# Side-chain changes in an antibody Fv modelled against RpfG

The starting design is an antibody Fv that sits against helices and loops of the cyclic di-GMP phosphodiesterase response regulator RpfG from the Terrabacteria group, whose sequence here may represent a single domain. Every structure and every effect on binding described below is computed, not measured.

Target sequence: MLPIADWVLKHHEWWNGGGYPLALSGEEIPLECRILAIADAYDAMTSDRPYRKAMSHAAAVKELQAYSGRQFDPSLVDIFTSIYGEHA

Starting design: VH: EVHLLESGGNLVQPGGSLRLSCAASGFTIDDYPMSWVRQAPGKGLEWVSGVSGIEDTIDYADAVKGRFTITRDNSKNTLYLQMNSLRAEDTAIYYCAKDLRPIDPGAFDSWGQGTLVTVSS VL: DIQMTQSPSSLSASVGDRVTITCQASQDISKFLAWYQQKPGKAPELRIYDASSLQTGVPSRFSGSGSGTDFTFTISSLQPEDIATYYCQQDFKRLLTFGPGTKVDIK

Co-folded model of the target and the binder:
């Protein structure tokens, strides 16, 4: 078993089963993959790119909340926003 | 101001090919998911294809899968739809649409005026 | 795919009337539903997202409600410029689908 390779493969799974590659849903998705999905989306939104300036922390958190229950595990979004809301 | 301008619609024979363009201004197309939505004459709206804003995940409706290719050129701030093996049922106005939210396709808060594709012999 | 239906397919009402359109999804889509207005010869315009959130610049006579599988779009007092076809659209899953549309006319 290659746990890191498995996490990279599955971190595009959506909480609601609409993701890939296996269309896993809910707790079928490894916890590490559910965490990585949120962290990757946040990092992508808050990082500068050649054609896009970074979002503010507050805007990125609002977008994570908007996708809660769709792409992202709702309980992990709540934890993430609680932690980052205090330290942003 | 957000603005989307489609072009490239034309009359084409069945089996032919066509490339649509959507020039965007007022925002960076890399920031938001983008989609093509079509409407056959006198009919409803049909989502055709989309690309996500962050991961560049691409999806196609079953009716066009394998025949159409969506691409995004961030340097030109332009979305493309390459349409191959065209059929009469592909006849429609093709709209370019920008998503409200930045991660994955959802509600479309901006639309172009559309470009007409007619597939007829 | 998530199939969307709308009711009625068309309606006629007088200026000032309350107009109600319904939309049903083939499965639970939570709040992930949008409503569009398409005036004749024009591109669609977003009116409601997330089932009940009013898009910026949209008159307050427009509203949306519902969750799960059953959704309602309401025009509280129909105006002449509201002549259009109205579409619902789910954005719960990646393969986005629209309802068949409801045509609204003035008597």
């Amino acid at each position: 078993m290659l746990p890191i390779a498995d996490w990279v493969l599955k971190h595009h799974e959506w909480w609601n089963g609409g993701g890939y590659p296996l269309a896993l849903s809910g707790e079928e998705i490894p916890l590490e993959c559910r965490i990585l999905a949120i962290a990757d989306a946040y990092d992508a939104m808050t990082s500068d790119r050649p054609y896009r300036k970074a979002m503010s922390h507050a805007a990125a958190v609002k977008e994570l909340q908007a996708y809660s229950g769709r792409q992202f595990d709702p309980s992990l979004v709540d934890i993430f926003t609680s932690i980052y809301g205090e330290h942003a | 101001e957000v603005h989307l301008l489609e072009s490239g619609g034309n009359l084409v024979q069945p089996g032919g090919s066509l490339r649509l363009s959507c020039a965007a201004s007022g925002f960076t197309i890399d920031d938001y998911p983008m989609s093509w939505v079509r409407q056959a004459p006198g009919k409803g709206l049909e989502w055709v294809s989309g690309v996500s804003g962050i991961e560049d995940t691409i999806d196609y409706a079953d009716a066009v899968k394998g025949r159409f290719t969506i691409t995004r050129d961030n340097s030109k701030n332009t979305l493309y739809l390459q349409m191959n093996s065209l059929r009469a049922e592909d006849t429609a106005i093709y709209y370019c649409a920008k998503d409200l939210r930045p991660i994955d396709p959802g509600a479309f808060d901006s639309w172009g005026q559309g470009t007409l594709v007619t597939v007829s012999s | 795919d998530i199939q969307m239906t709308q009711s009625p397919s068309s309606l006629s009402a007088s200026v000032g009337d309350r107009v109600t359109i319904t939309c049903q999804a083939s499965q639970d889509i939570s709040k992930f539903l949008a409503w569009y207005q398409q005036k004749p010869g024009k591109a669609p315009e977003l009116r409601i997202y997330d089932a009940s959130s009013l898009q910026t610049g949209v008159p307050s006579r427009f509203s949306g409600s519902g969750s799960g599988t059953d959704f309602t779009f309401t025009i509280s007092s129909l105006q002449p410029e509201d002549i259009a076809t109205y579409y619902c659209q789910q954005d719960f899953k990646r393969l986005l689908t629209f309802g068949p549309g409801t045509k609204v006319d003035i008597k």

Numbering is sequential along each chain. CDR-H3, the third binding loop of VH, lies across target M45, M55 and the stretch from E63 to F72. Other parts of VH reach target H12, A44, Y51 and R52, while VL meets target W14, N16 and R70.

## 1. VH 103 and VL 91

The first mutant changes I to T at VH position 103 and D to E at VL position 91, and it ranks worse than the start. The isoleucine rests against target M45, Y67 and F72, and the aspartate has a backbone hydrogen bond with target R70. The mutant cannot be placed reliably, so its contacts offer no explanation.

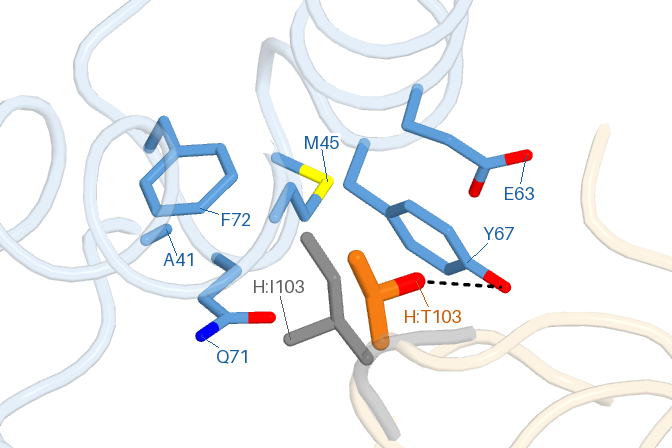
I to T at VH 103 near target M45, Y67 and F72, with the old side chain gray, the new one orange and target residues blue. Throughout, dashed lines are the polar contacts of just the one model drawn; a bond that most other predictions lack is treated as absent in the text.

## 2. VH 28, 101 and 102

Changing T to Y at VH position 28, R to S at 101 and P to A at 102 is expected to hurt. Originally, T28 touches target Y51, R101 forms a salt bridge with target E63, and P102 meets target M55 and E63. Shortening the latter two side chains may remove support, but no dependable structure emerges to show it.

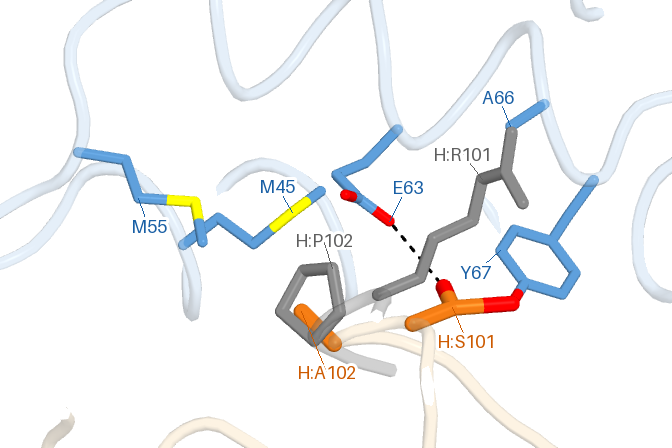
R to S at VH 101 and P to A at VH 102, near target M55, E63 and Y67.

## 3. VH 31 and 104

With D to S at VH position 31 and D to G at 104, predicted affinity rises. Serine still touches target R52, without the salt bridge. Glycine gives up the aspartate's contacts with target W14, Y67 and Q71 for a backbone hydrogen bond to R70, and VH I103 and P105 gain packing. A more flexible loop may settle better, although either change could be responsible. Both are carried forward.

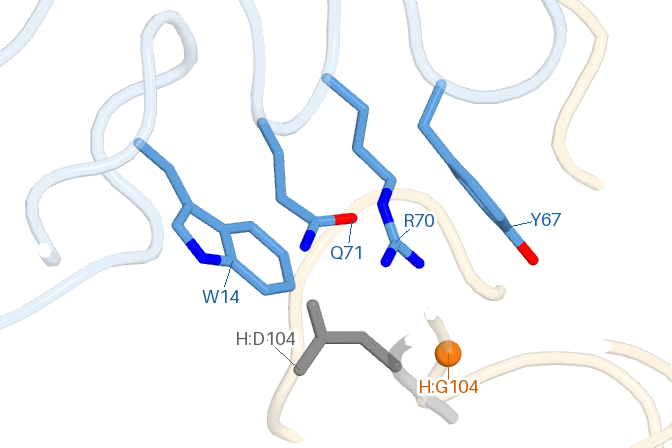
D to G at VH 104, near target W14, Y67, R70 and Q71.

## 4. VL 94

R to I at VL position 94 leaves predicted affinity essentially unchanged and is not kept. The arginine lies against target W14, G19 and Y20 and hydrogen-bonds to the G18 backbone, whereas isoleucine makes no lasting contact. These interactions seem to contribute little overall.

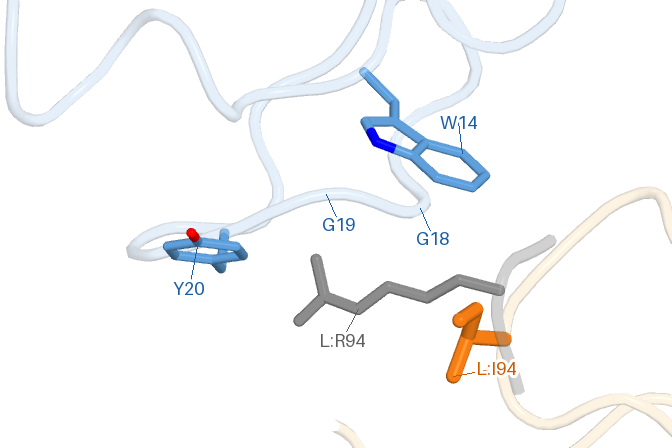
R to I at VL 94, near target W14, G18, G19 and Y20.

## 5. VH 30 and 102, VL 92

The modelled interface improves with D to G at VH position 30, P to V at VH 102 and F to W at VL 92. Glycine loses a backbone hydrogen bond to target R49. Valine adds packing against target M45 and a backbone hydrogen bond to E63, plausibly because it has the amide hydrogen that proline lacks. Tryptophan extends from target N16 to G69 and R70. Their separate contributions are unresolved, and all three enter the best design so far.

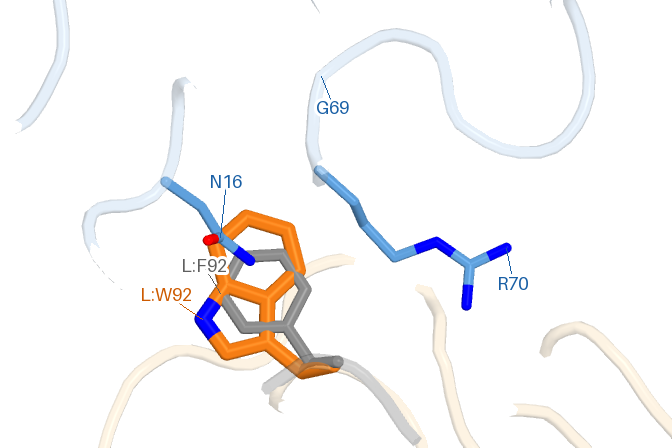
F to W at VL 92, near target N16, G69 and R70.

## 6. VL 91

Predicted affinity falls when D becomes L at VL position 91. The backbone hydrogen bond with target R70 survives, but the salt bridge seen in the best design so far is gone. A hydrophobic side chain is probably a poor neighbour for this charged residue, and the aspartate stays.

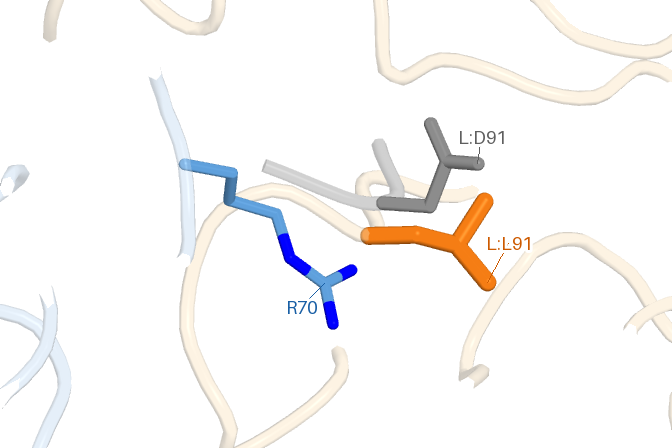
D to L at VL 91, beside target R70.

## 7. VL 32 and 92

F to Y at VL position 32, with W to F at VL 92, ranks about level with the best design so far, and neither is adopted. Tyrosine lies against target R70 as phenylalanine did. The smaller ring at 92 loses target G69 but holds N16 and R70, suggesting some freedom in the choice of aromatic residue.

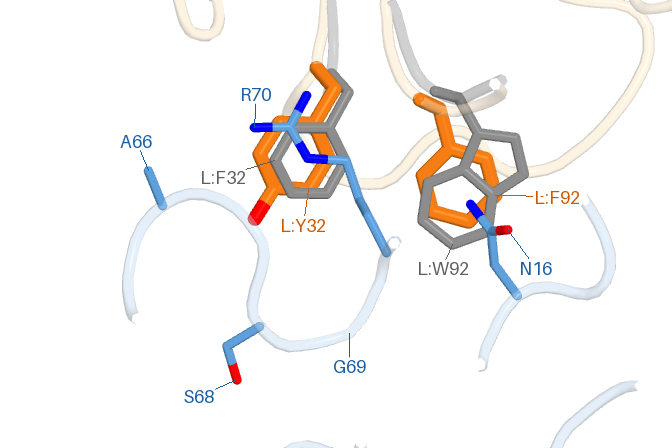
F to Y at VL 32 and W to F at VL 92, near target N16, G69 and R70.

## 8. VH 105 and VL 94

Combining P to V at VH position 105 with R to I at VL 94 is expected neither to help nor to hurt. Both positions lose contact with target W14, and the backbone hydrogen bond at 105 moves from target Y67 to R70. New contacts elsewhere may offset the losses. The pair is set aside.

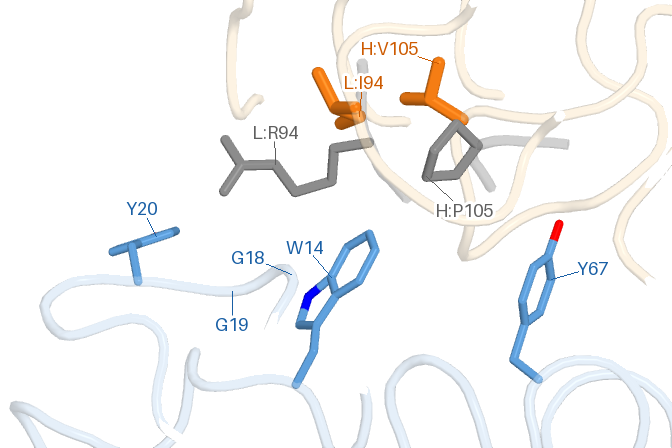
P to V at VH 105 and R to I at VL 94, near target W14, Y20 and Y67.

## 9. VH 31, VL 92 and 94

A mutant with S to W at VH position 31, W to A at VL 92 and R to S at VL 94 ranks worse. The new tryptophan spreads over target R52 to M55, but alanine retains only the backbone bond to target N16, and serine merely grazes target W14 and G18. Losing the ring at 92 is a plausible cause, though it is not isolated.

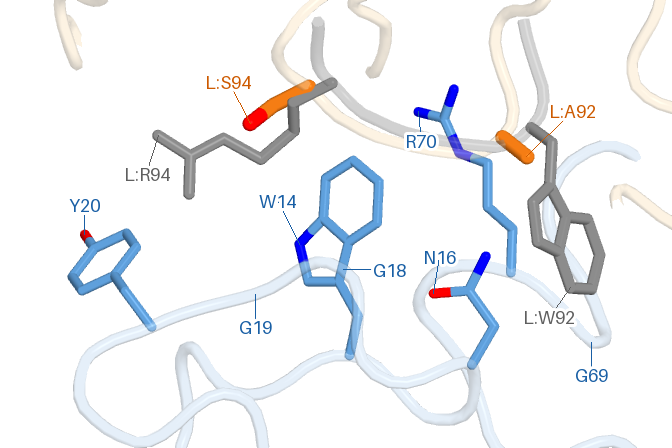
W to A at VL 92 and R to S at VL 94, near target W14, N16, G69 and R70.

## 10. VH 104, VL 32 and 91

Predicted affinity holds steady with G to D at VH position 104, F to W at VL 32 and D to N at VL 91, so none is kept. Aspartate regains target W14 and Q71, while VH I103 loses target L64. Tryptophan adds target A66 and Y67 to its contact with R70. Asparagine forfeits the R70 salt bridge, so a neutral polar residue may suffice there, unless the other changes mask a cost.

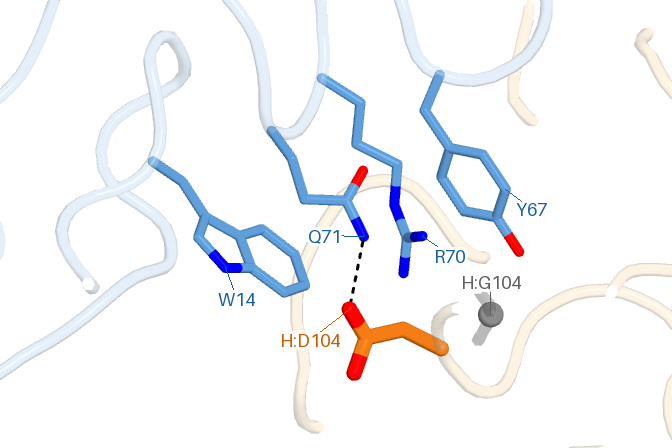
G to D at VH 104, near target W14, Y67, R70 and Q71.

## 11. VH 101 and 104, VL 32

The modelled interface deteriorates with R to Y at VH position 101, G to D at VH 104 and F to D at VL 32. Tyrosine keeps target A66 and Y67, adds E63 and removes a positive charge near R70. Aspartate at 104 again reaches target W14 and Q71. At VL 32, aspartate scarcely reaches target R70 despite its opposite charge, hinting that a ring serves better, though the three changes cannot be separated.

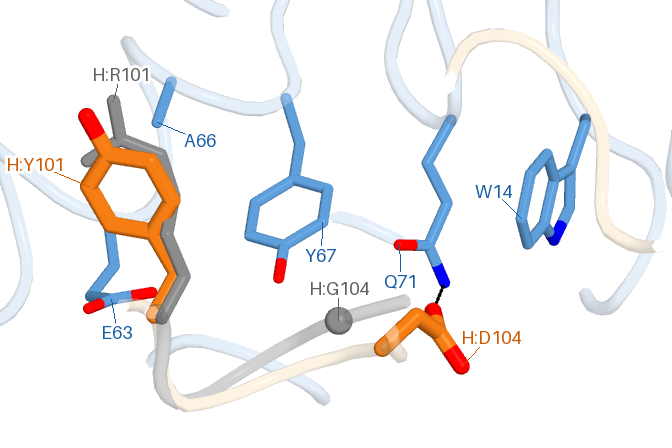
R to Y at VH 101 and G to D at VH 104, near target W14, E63, Y67 and Q71.

## 12. VL 94

R to I at VL position 94, now made alone on the design from mutant 5, is expected to help and is carried forward. Arginine's packing against target W14 and Y20 dwindles to a faint touch on W14, while hydrogen bonds appear between VH E55 and target H12 and between the VH P105 backbone and target R70. The benefit may be indirect. Since the change was neutral earlier, it appears to depend on context.

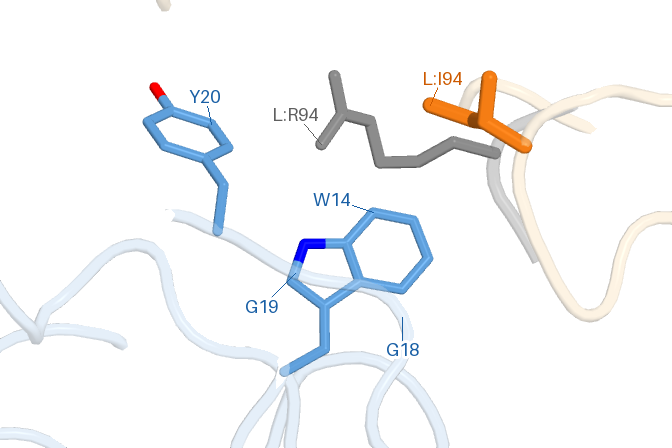
R to I at VL 94, beside target W14, G18, G19 and Y20.

## 13. VH 28, 54 and 101

Predicted affinity falls sharply with T to V at VH position 28, I to D at 54 and R to L at 101. Valine still meets target Y51, but aspartate abandons the isoleucine's packing against target A41 and R52, and leucine no longer reaches target A66. Lost packing at 54, at 101 or at both could account for the decline.

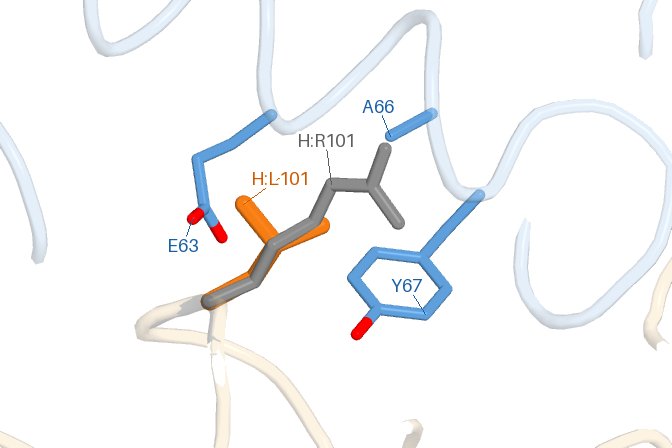
R to L at VH 101, near target E63, A66 and Y67.

## 14. VH 101 and 104

R to V at VH position 101, with G to W at 104, ranks far worse. In the best design so far, the arginine lies along target E63, A66 and Y67, and the glycine backbone bonds to target Y67, R70 and Q71. Tryptophan may crowd this close approach, but the mutant's placement is too uncertain to confirm that.

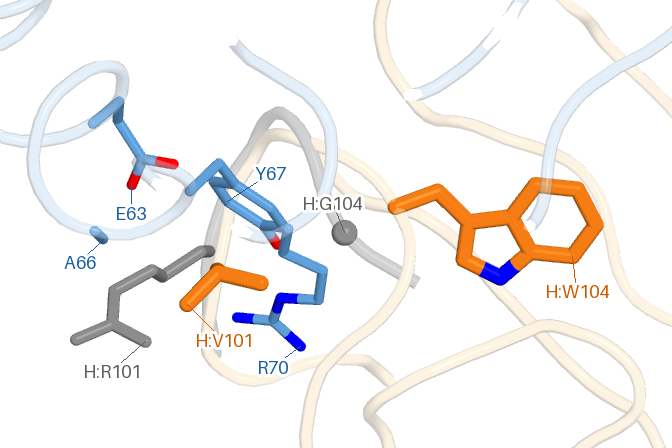
R to V at VH 101 and G to W at VH 104, near target E63, A66, Y67 and R70.

## 15. VH 101, 103 and 105

Three aromatic changes in VH, R to F at position 101, I to W at 103 and P to Y at 105, are expected to hurt badly. Phenylalanine keeps the arginine's partners, tryptophan trades target L64 for A41 and Q71, and tyrosine shifts a backbone bond from target R70 to Y67. These contacts hardly explain so large a loss. The added bulk may displace VH G53 and E55, which lose hydrogen bonds to target R52 and H12.

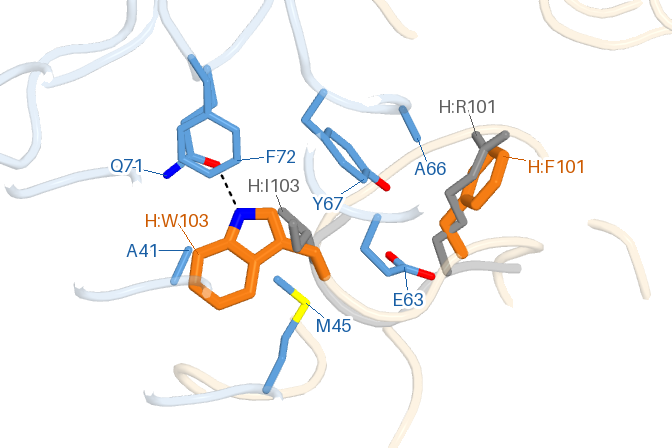
R to F at VH 101 and I to W at VH 103, near target M45, E63, Y67 and F72.

## 16. VH 103

On its own, I to T at VH position 103 lowers predicted affinity. Threonine gains hydrogen bonds with target E63, R70 and Q71 but no longer touches L64 or F72. The new polar contacts apparently cannot compensate for leaving this hydrophobic pocket partly unfilled.

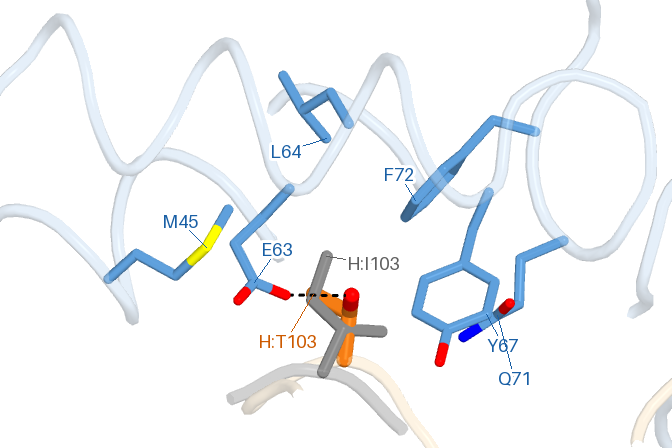
I to T at VH 103, near target M45, E63, L64, Y67 and F72.

## 17. VH 104

The modelled interface deteriorates when G becomes L at VH position 104. Leucine lies against target W14, Y67 and Q71, but the backbone bonds to R70 and Q71 disappear, and VH I103 loses target E63. A bulky hydrophobic side chain probably keeps the loop from seating closely.

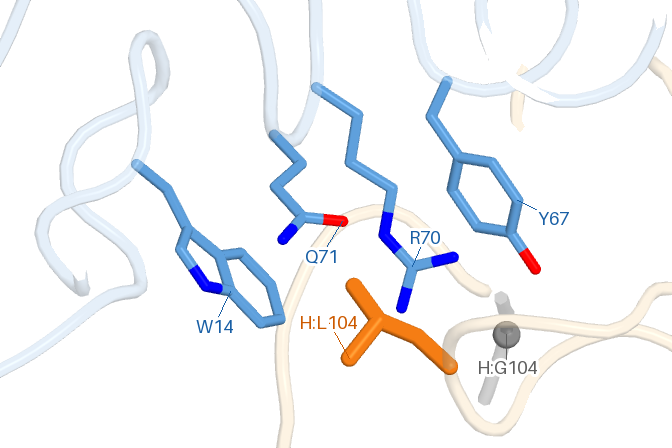
G to L at VH 104, near target W14, Y67, R70 and Q71.

## 18. VL 92

W to F at VL position 92 ranks about the same, and tryptophan is retained. Phenylalanine keeps its packing and backbone bond with target N16 while losing G69 and R70. Those extra contacts seem dispensable, which suggests that the gain in mutant 5 owes more to its VH changes.

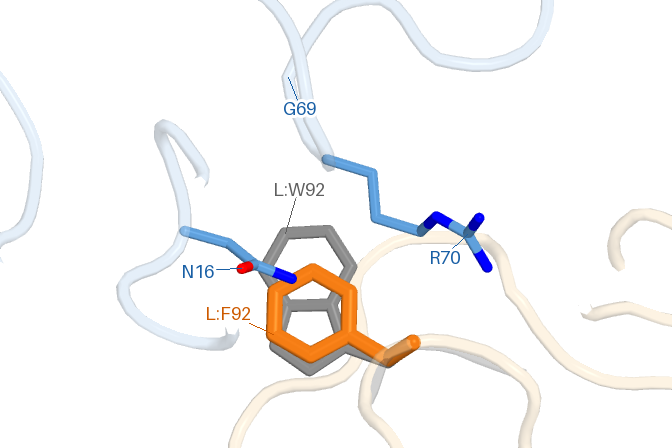
W to F at VL 92, near target N16, G69 and R70.

## What the predictions favor

Mutant 12 is the best design overall and ranks far better than the start, although its modelled interface is only moderately certain. It carries D to G at position 30, D to S at 31, P to V at 102 and D to G at 104 in VH, with F to W at 92 and R to I at 94 in VL.

Final design: VH: EVHLLESGGNLVQPGGSLRLSCAASGFTIGSYPMSWVRQAPGKGLEWVSGVSGIEDTIDYADAVKGRFTITRDNSKNTLYLQMNSLRAEDTAIYYCAKDLRVIGPGAFDSWGQGTLVTVSS VL: DIQMTQSPSSLSASVGDRVTITCQASQDISKFLAWYQQKPGKAPELRIYDASSLQTGVPSRFSGSGSGTDFTFTISSLQPEDIATYYCQQDWKILLTFGPGTKVDIK

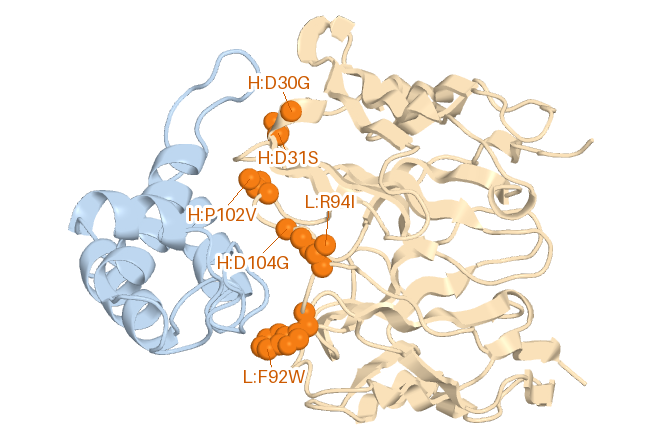
The final complex, with the target pale blue, the binder pale orange and side chains that differ from the start as orange spheres.

The predictions favor an interface centred on VH 101 to 105. Isoleucine suits VH 103, amid target M45, L64, Y67 and F72, with valine beside it at 102 and glycine at 104 letting the backbone approach target Y67, R70 and Q71. Arginine is the safest choice at VH 101, since every mutant replacing it ranks worse, though always alongside other changes.

Around target R70 and N16, the models favor aromatic rings at VL 32 and 92 and aspartate, or possibly asparagine, at VL 91. VL 94 needs no arginine. With less certainty, they favor small residues at VH 30 and 31 and a hydrophobic one at VH 54. They argue against threonine at VH 103, leucine at VL 91, and bulky hydrophobic additions at VH 104 or across the loop, even where these create new contacts.